The target is a Microbacterium protein of peptidase inhibitor family I36, or possibly one domain of it.

Target sequence: MAKKLVPAAMAIAGMLFFTAPTVTFAAETPTQDMQERVEAALADRPGGVQTSWNEVNWDDGRVVLTLDPTSSRAGSSVVLATDVVALAAVGGCASGTFCAYNQTGYRGDKITFSTCASSHSVSGLVGSVRSIANSRSSGVVRAYNGTTLLASATAGNGSNVSGTTNKLTCS

Starting minibinder: SSLSQSERAKLLAKALIKLIKRYIKKYGKDFSNPKVRKKLYDEFEKLTKKYGYSEEHINNSKPQFKRIVAAQ

In silico complex, binder last:
């Protein structure tokens, strides 16, 4: 097994249910369905496990990529208490974690980190980090291009990011 | 006094739920009125700022708040 095949085998073994990628509820870039986006993330960041139709985990769930299915909330119910709690956790970034997004304003695909280390790779996230959210109780999350600081967010805050991010730090 | 982010988030969430419920009760069928919505969004900003969140965070989270309100 060249990679951790359980999710890939499940997706590939599901070739019998494979119809052309008509993920009808997701409006993606014109040329990709959700499974292709998941596979691209798995290729970009080795060692991942697909844990749902739009979610990939690394490091036993300490790093989680959640892919935005373009009309992500269009058909889903909003639960007042649950969604307000998520909002108050800074951009829907789970309490105790920090997150990076490939669109401004905490939108688009999200990569979530549940550990605080001096270096976190953003690989697996397509495109550039365009916003960060710090839902930890303390400390600062910073986005860098090499040694150049692009943005920072203290606990309970977030920031848009301009420029190419190749590293996040947490302290 | 200074609150942890976890405590601040819990208090803000409680306050925002109460704010939304108060507007629904007060305005009834008029809750979907754009002028009522604008007042609610302004109160969201004020309340979130009161709990010590930055202006950038307030601006970045406002679209999600609008989606929550629109679903009521």
């Amino acid at each position: 097994m060249a990679k951790k095949l359980v999710p890939a085998a499940m997706a590939i073994a599901g070739m019998l249910f494979f119809t052309a990628p008509t993920v009808t509820f997701a409006a993606e870039t014109p040329t990709q369905d959700m499974q292709e986006r998941v596979e691209a993330a798995l290729a970009d960041r080795p060692g991942g496990v697909q844990t749902s139709w739009n979610e990939v985990n690394w490091d036993d769930g300490r790093v989680v990529l959640t892919l935005d299915p373009t009309s992500s909330r269009a058909g889903s119910s909003v639960v007042l208490a649950t969604d307000v709690v998520a909002l108050a956790a800074v951009g829907g970034c789970a309490s105790g974690t920090f997150c990076a997004y490939n669109q401004t304003g905490y939108r688009g695909d999200k990569i979530t980190f549940s550990t605080c280390a001096s270096s976190h790779s953003v690989s697996g996230l397509v495109g550039s980090v365009r916003s960060i959210a710090n839902s930890r109780s303390s400390g600062v999350v910073r986005a860098y291009n090499g040694t150049t600081l692009l943005a920072s967010a203290t606990a309970g805050n977030g920031s848009n990011v301009s420029g190419t991010t190749n590293k996040l730090t947490c302290s | 006094s200074s609150l942890s982010q976890s405590e601040r988030a819990k208090l803000l969430a409680k306050a925002l739920i109460k704010l939304i419920k108060r507007y629904i009760k007060k305005y009834g069928k008029d809750f979907s009125n754009p002028k009522v919505r604008k007042k609610l969004y302004d109160e969201f900003e004020k309340l979130t700022k009161k709990y010590g969140y930055s202006e950038e965070h307030i601006n970045n989270s406002k679209p999600q708040f609008k989606r929550i309100v629109a679903a009521q």

All structures and binding effects described here are computed predictions, not experimental findings.

The first mutant changes Gln5 to Asp in the binder's first helix, where the glutamine rests against the target's Gly156. The calculation strongly favors the swap, and it enters the parent sequence. Asp5 has no lasting contact with the target. Elsewhere, the binder's Glu56 gains contact with the target's Thr154, hydrogen bonds included, while the binder's His57 leaves the target's Val90. The benefit is probably indirect, with the shorter side chain allowing the binder to settle differently.

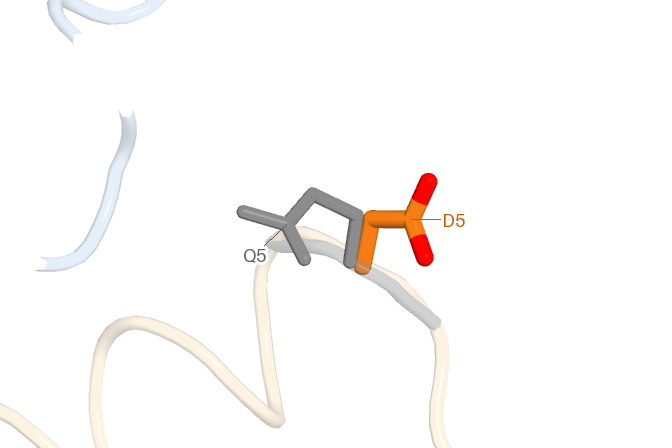
Gln5 to Asp, with the old binder overlaid on the new pose, the old side chain gray and the new one orange; target residues, blue in the close-ups, are too distant to appear here. Here and below, any dashes link polar atoms that lie close in one sampled model; the text follows the consensus of the predictions, so the two can differ.

Ala9 to Ser alters a first-helix residue that lies against the target's Ala88 and Ala89. This mutant is expected to be a much weaker binder than the parent sequence. Serine reaches the same alanines, so the contacts alone do not explain the drop. A hydroxyl may be costly beside these methyl groups, and serine also supports a helix less well than alanine.

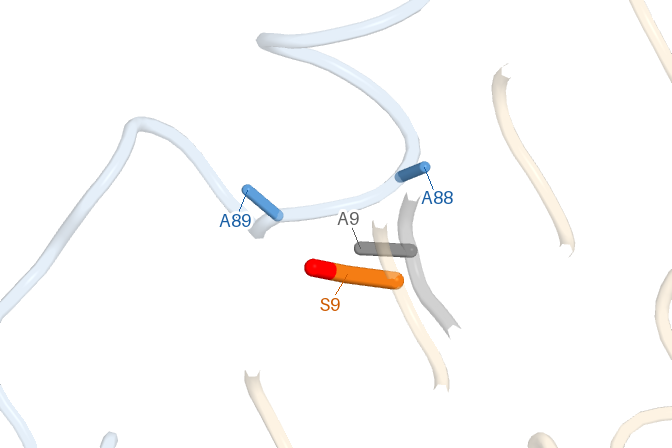
Ala9 to Ser, beside the target's Ala88 and Ala89.

In the binder's third helix, Ile68 sits against Val78, Asp83 and Val84 of the target. With the swap of Ile68 to Leu, predicted affinity decreases sharply. The mutant cannot be placed reliably on the target. Since the two side chains match in size and are both nonpolar, the likely issue is shape: isoleucine branches next to the backbone, whereas leucine carries its bulk farther out.

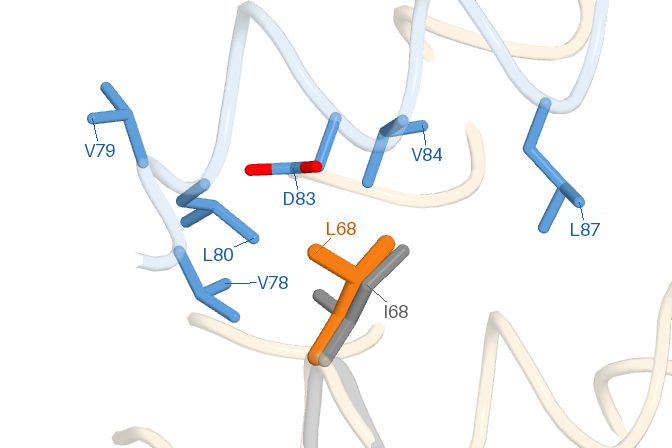
Ile68 to Leu, overlaid on the earlier pose, with target residues including Val78, Asp83 and Val84.

Ser61 to Ile replaces a small third-helix residue that touches the target's Leu87. By the score, the result is far inferior. No dependable binding arrangement emerges. A hydrophobic partner for leucine is chemically plausible, but there may be too little room here for a bulky, branched side chain.

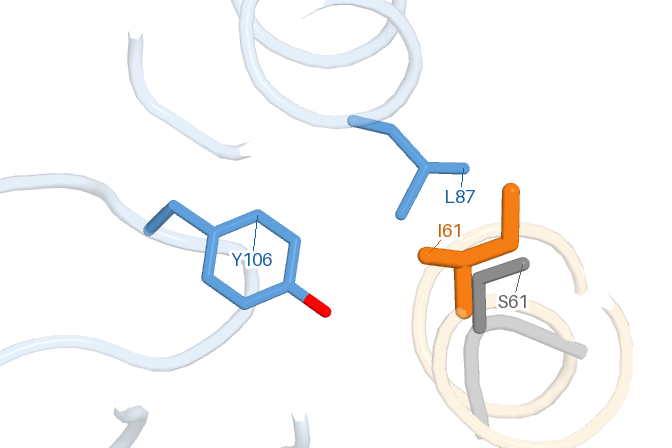
Ser61 to Ile, overlaid on the earlier pose, near the target's Leu87 and Tyr106.

One turn along that helix, Gln64 contacts the target's Leu87, Thr104 and Gly105 and forms hydrogen bonds with Thr104 and Asn160. Changing Gln64 to His is heavily disfavored by the calculation. Histidine retains only Leu87, the binder shifts, and its Glu56 loses part of its hold on the target's Thr154. The flat, rigid ring seems unable to fit the space between Leu87 and the neighboring target loop.

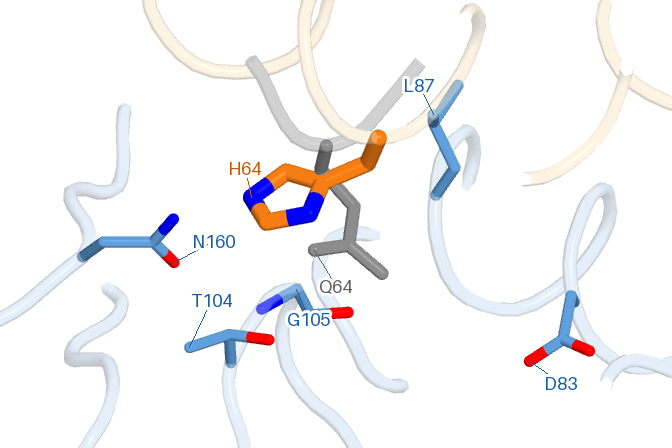
Gln64 to His, with the target's Asp83, Leu87, Thr104, Gly105 and Asn160.

Glu56 to Asn shortens and neutralizes a third-helix side chain that lies along the target's Thr154 and Asn157, hydrogen bonding to both and to the Thr154 backbone. A much weaker binder is expected. Asn56 finds no steady partner, and the pose moves. The binder's Ser54 loses its hydrogen bond to Asn157, its Asn60 leaves the target's Gly158 and Ser159, and its Ser6 meets the target's Trp53. Glutamate's reach and carboxylate together appear to anchor the binder to these target strands.

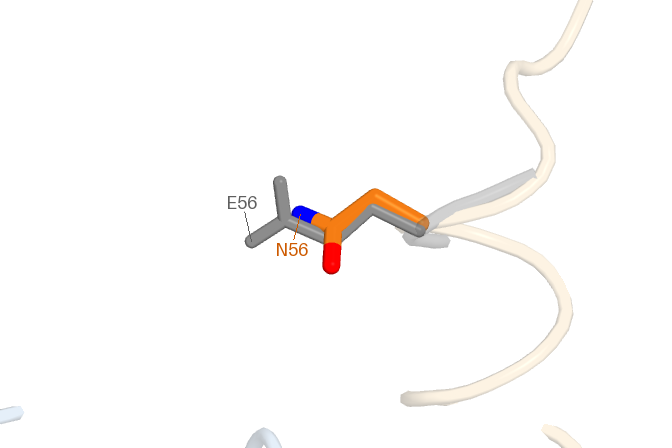
Glu56 to Asn, with the old binder overlaid on the new pose and no target residue near enough to draw.

The next mutant changes Phe44 to Tyr in the second helix, where the phenylalanine only grazes the target's Leu87. Predicted affinity increases, and Tyr44 joins Asp5 in the parent sequence. Tyrosine makes fuller contact with Leu87. The added hydroxyl lengthens the side chain while preserving the aromatic ring, which probably closes a small gap.

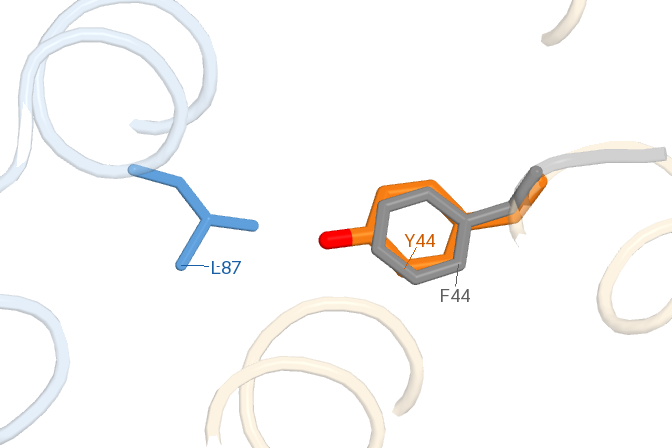
Phe44 to Tyr, next to the target's Leu87.

Ile20 to Leu affects a first-helix residue resting on the target's Leu80. The calculation disfavors it by a wide margin. The model is left uncertain about where the mutant sits, so new contacts cannot be assigned. As at position 68, the branching of isoleucine may matter, either for meeting the target or for seating the binder's own helices.

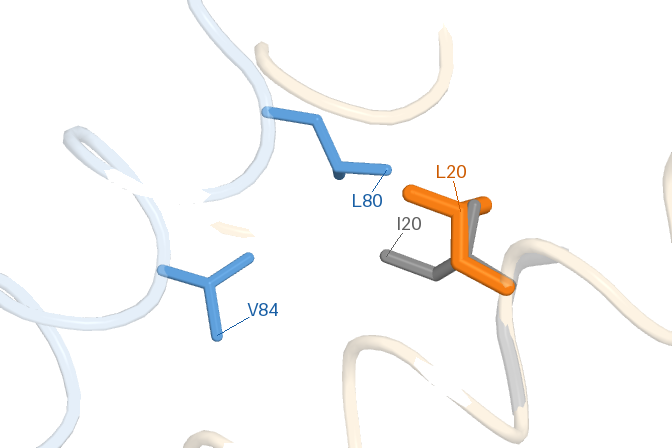
Ile20 to Leu, overlaid on the earlier pose, with the target's Leu80 and Val84.

Glu56 to Met returns to the residue that bonds with the target's Thr154 and Asn157, this time with a long, nonpolar side chain. The mutant is far inferior by the score. The binder moves, bringing Met56 against the target's Ser95 and Ser135. Hydrogen bonds from the binder's Tyr53, Ser54 and Asn60 disappear. Its Ile68 gains the target's Leu87, but its Arg67 approaches the like-charged target residue Arg107. Asparagine offers polarity without length and methionine length without polarity, which suggests that this position needs both.

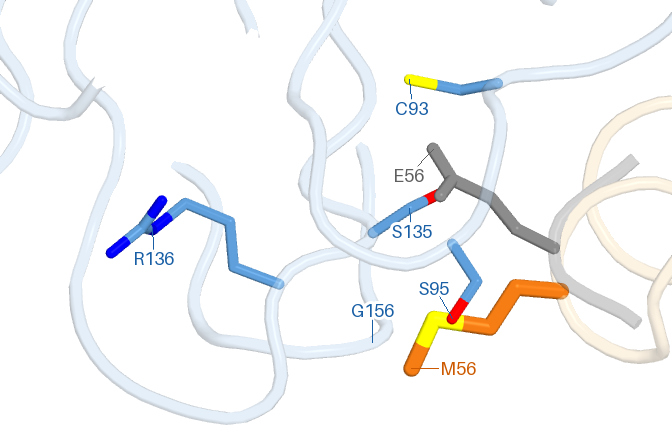
Glu56 to Met, with the old binder overlaid on the new pose, near target residues including Ser95 and Ser135.

Gln64 to Gly removes the side chain that spans the target's Leu87, Thr104, Gly105 and Asn160. Predicted affinity decreases steeply. Glycine hardly reaches Leu87, and the binder slides so that its Asp5, Ser6 and Asn60 meet the target's Ser52, Trp53 and Gly92, respectively. Binder residues Ala9, Tyr44 and Ser54 lose their respective partners Ala89, Leu87 and Asn157. The site probably needs filling, and glycine may also loosen the helix.

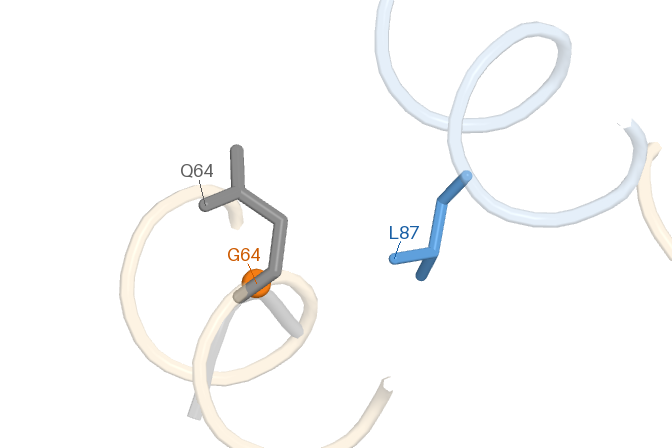
Gln64 to Gly, with the old binder overlaid on the new pose, beside the target's Leu87.

Ala9, which in the current parent sequence touches the target's Ala89, is the site of another swap, Ala9 to Pro. The calculation strongly disfavors this mutant. Proline still meets Ala89, but the binder's Glu56 trades the target's Thr154 for a hydrogen bond to Ser159. New bonds also run from the binder's Arg8 to the target's Gly156 and from the binder's Ser54 backbone to Asn157. Proline may distort the first helix enough to disturb distant contacts. Both replacements for Ala9 are poorer helix formers, a possible shared cause.

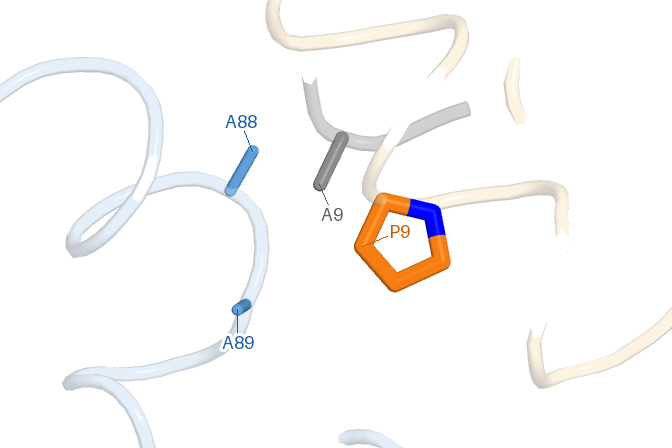
Ala9 to Pro, beside the target's Ala88 and Ala89.

Tyr53 to Trp enlarges a residue in the loop before the binder's third helix, where the tyrosine hydrogen bonds to the backbone of the target's Ala88. This mutant is expected to bind much more weakly. Tryptophan leans on Leu87 and Ala88 without making that bond. The pose shifts, breaking hydrogen bonds from the binder's Ser54 to Asn157 and from its Glu56 to Thr154. The tyrosine hydroxyl likely positions this loop in a way the larger ring cannot.

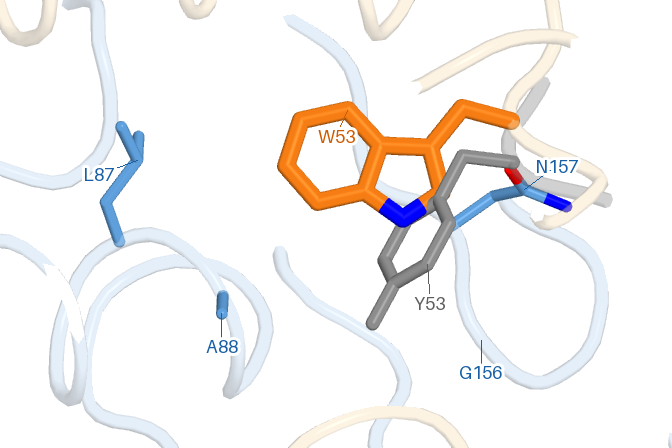
Tyr53 to Trp, with the old binder overlaid on the new pose, near the target's Leu87, Ala88, Gly156 and Asn157.

In the first helix, Ala13 lies against the target's Val84 and Val85. The swap of Ala13 to Gln is markedly inferior by the score. The calculation settles on no trustworthy complex. The helices probably approach too closely here to admit a long side chain, and a polar amide is a poor match for valines.

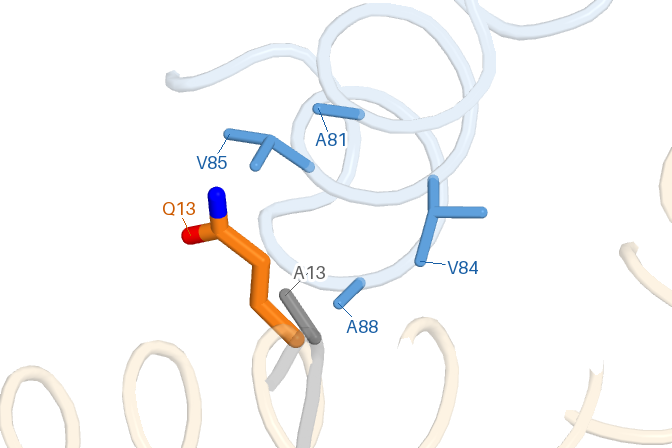
Ala13 to Gln, overlaid on the earlier pose, with the target's Ala81, Val84, Val85 and Ala88.

Gln64 to Ile puts a branched hydrocarbon where glutamine touches the target's Leu87, Thr104 and Gly105 and hydrogen bonds to Thr104 and Asn160. The mutant is expected to be a stronger binder, and Ile64 is carried into the parent sequence. Isoleucine nestles against Leu87, Gly105, Tyr106 and Asn160 with no side-chain hydrogen bonds. Those bonds are therefore dispensable in the model. Taken with histidine and glycine, this suggests that what counts is filling the space from Leu87 to the loop around Gly105.

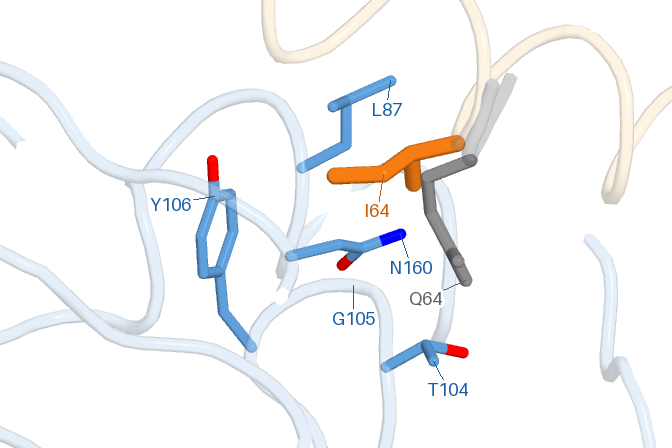
Gln64 to Ile, among the target's Leu87, Thr104, Gly105, Tyr106 and Asn160.

Gln72 to Tyr changes the binder's C-terminal residue, which touches the target's Leu80. Here predicted affinity decreases substantially. Tyrosine keeps the Leu80 contact, but the binder's Arg67 and Ile68 both lose the target's Val78. The large ring may push the end of the third helix away from that residue.

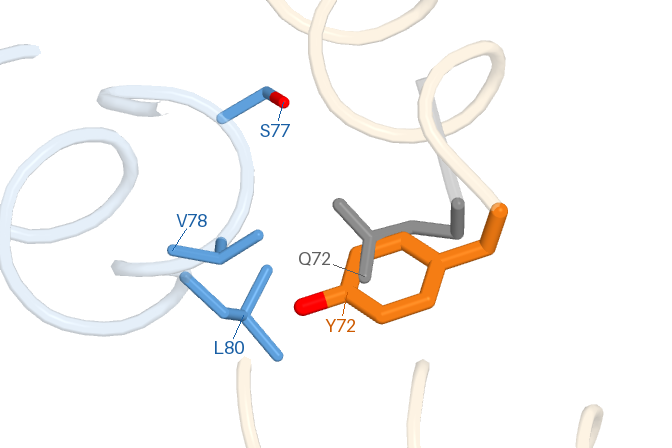
Gln72 to Tyr, near the target's Ser77, Val78 and Leu80.

The best design combines Gln5 to Asp, Phe44 to Tyr and Gln64 to Ile. The calculation favors it far above the starting minibinder and models its interface with confidence.

Final sequence: SSLSDSERAKLLAKALIKLIKRYIKKYGKDFSNPKVRKKLYDEYEKLTKKYGYSEEHINNSKPIFKRIVAAQ

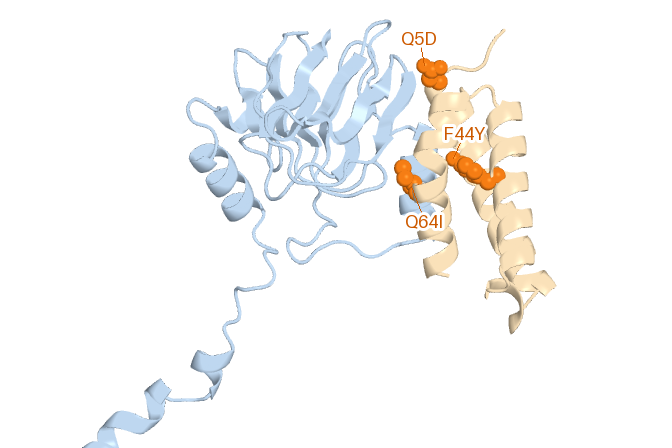
The whole final complex, with the target pale blue, the binder pale orange and the side chains that differ from the start as orange spheres.

The predictions favor a binder that closely covers the target's mostly nonpolar stretch from Val78 to Ala89. On the binder's first helix, that means alanine at 9 and 13, isoleucine at 20, and the contacts of Leu12, Leu16, Ile17 and Lys21, which remain untested by swaps. Around the target's Leu87, they favor tyrosine at binder position 44, a small residue at 61 and a well-fitting hydrophobic side chain such as isoleucine at 64, alongside Phe65. Binder residues Arg67, Ile68 and Ala71 cover Val78, with Gln72 beside Leu80.

The polar part of the modelled interface relies on the binder's Tyr53 bonding to the Ala88 backbone, Ser54 to Asn157, Glu56 to Thr154 and Asn157, and Asn60 to the Gly158 backbone. Aspartate is preferred to glutamine at binder position 5, despite making no steady contact. The calculations argue against added bulk at binder positions 13, 53, 61 and 72, leucine for isoleucine at 20 and 68, serine or proline at 9, glycine or histidine at 64, and giving up the reach or polarity of Glu56.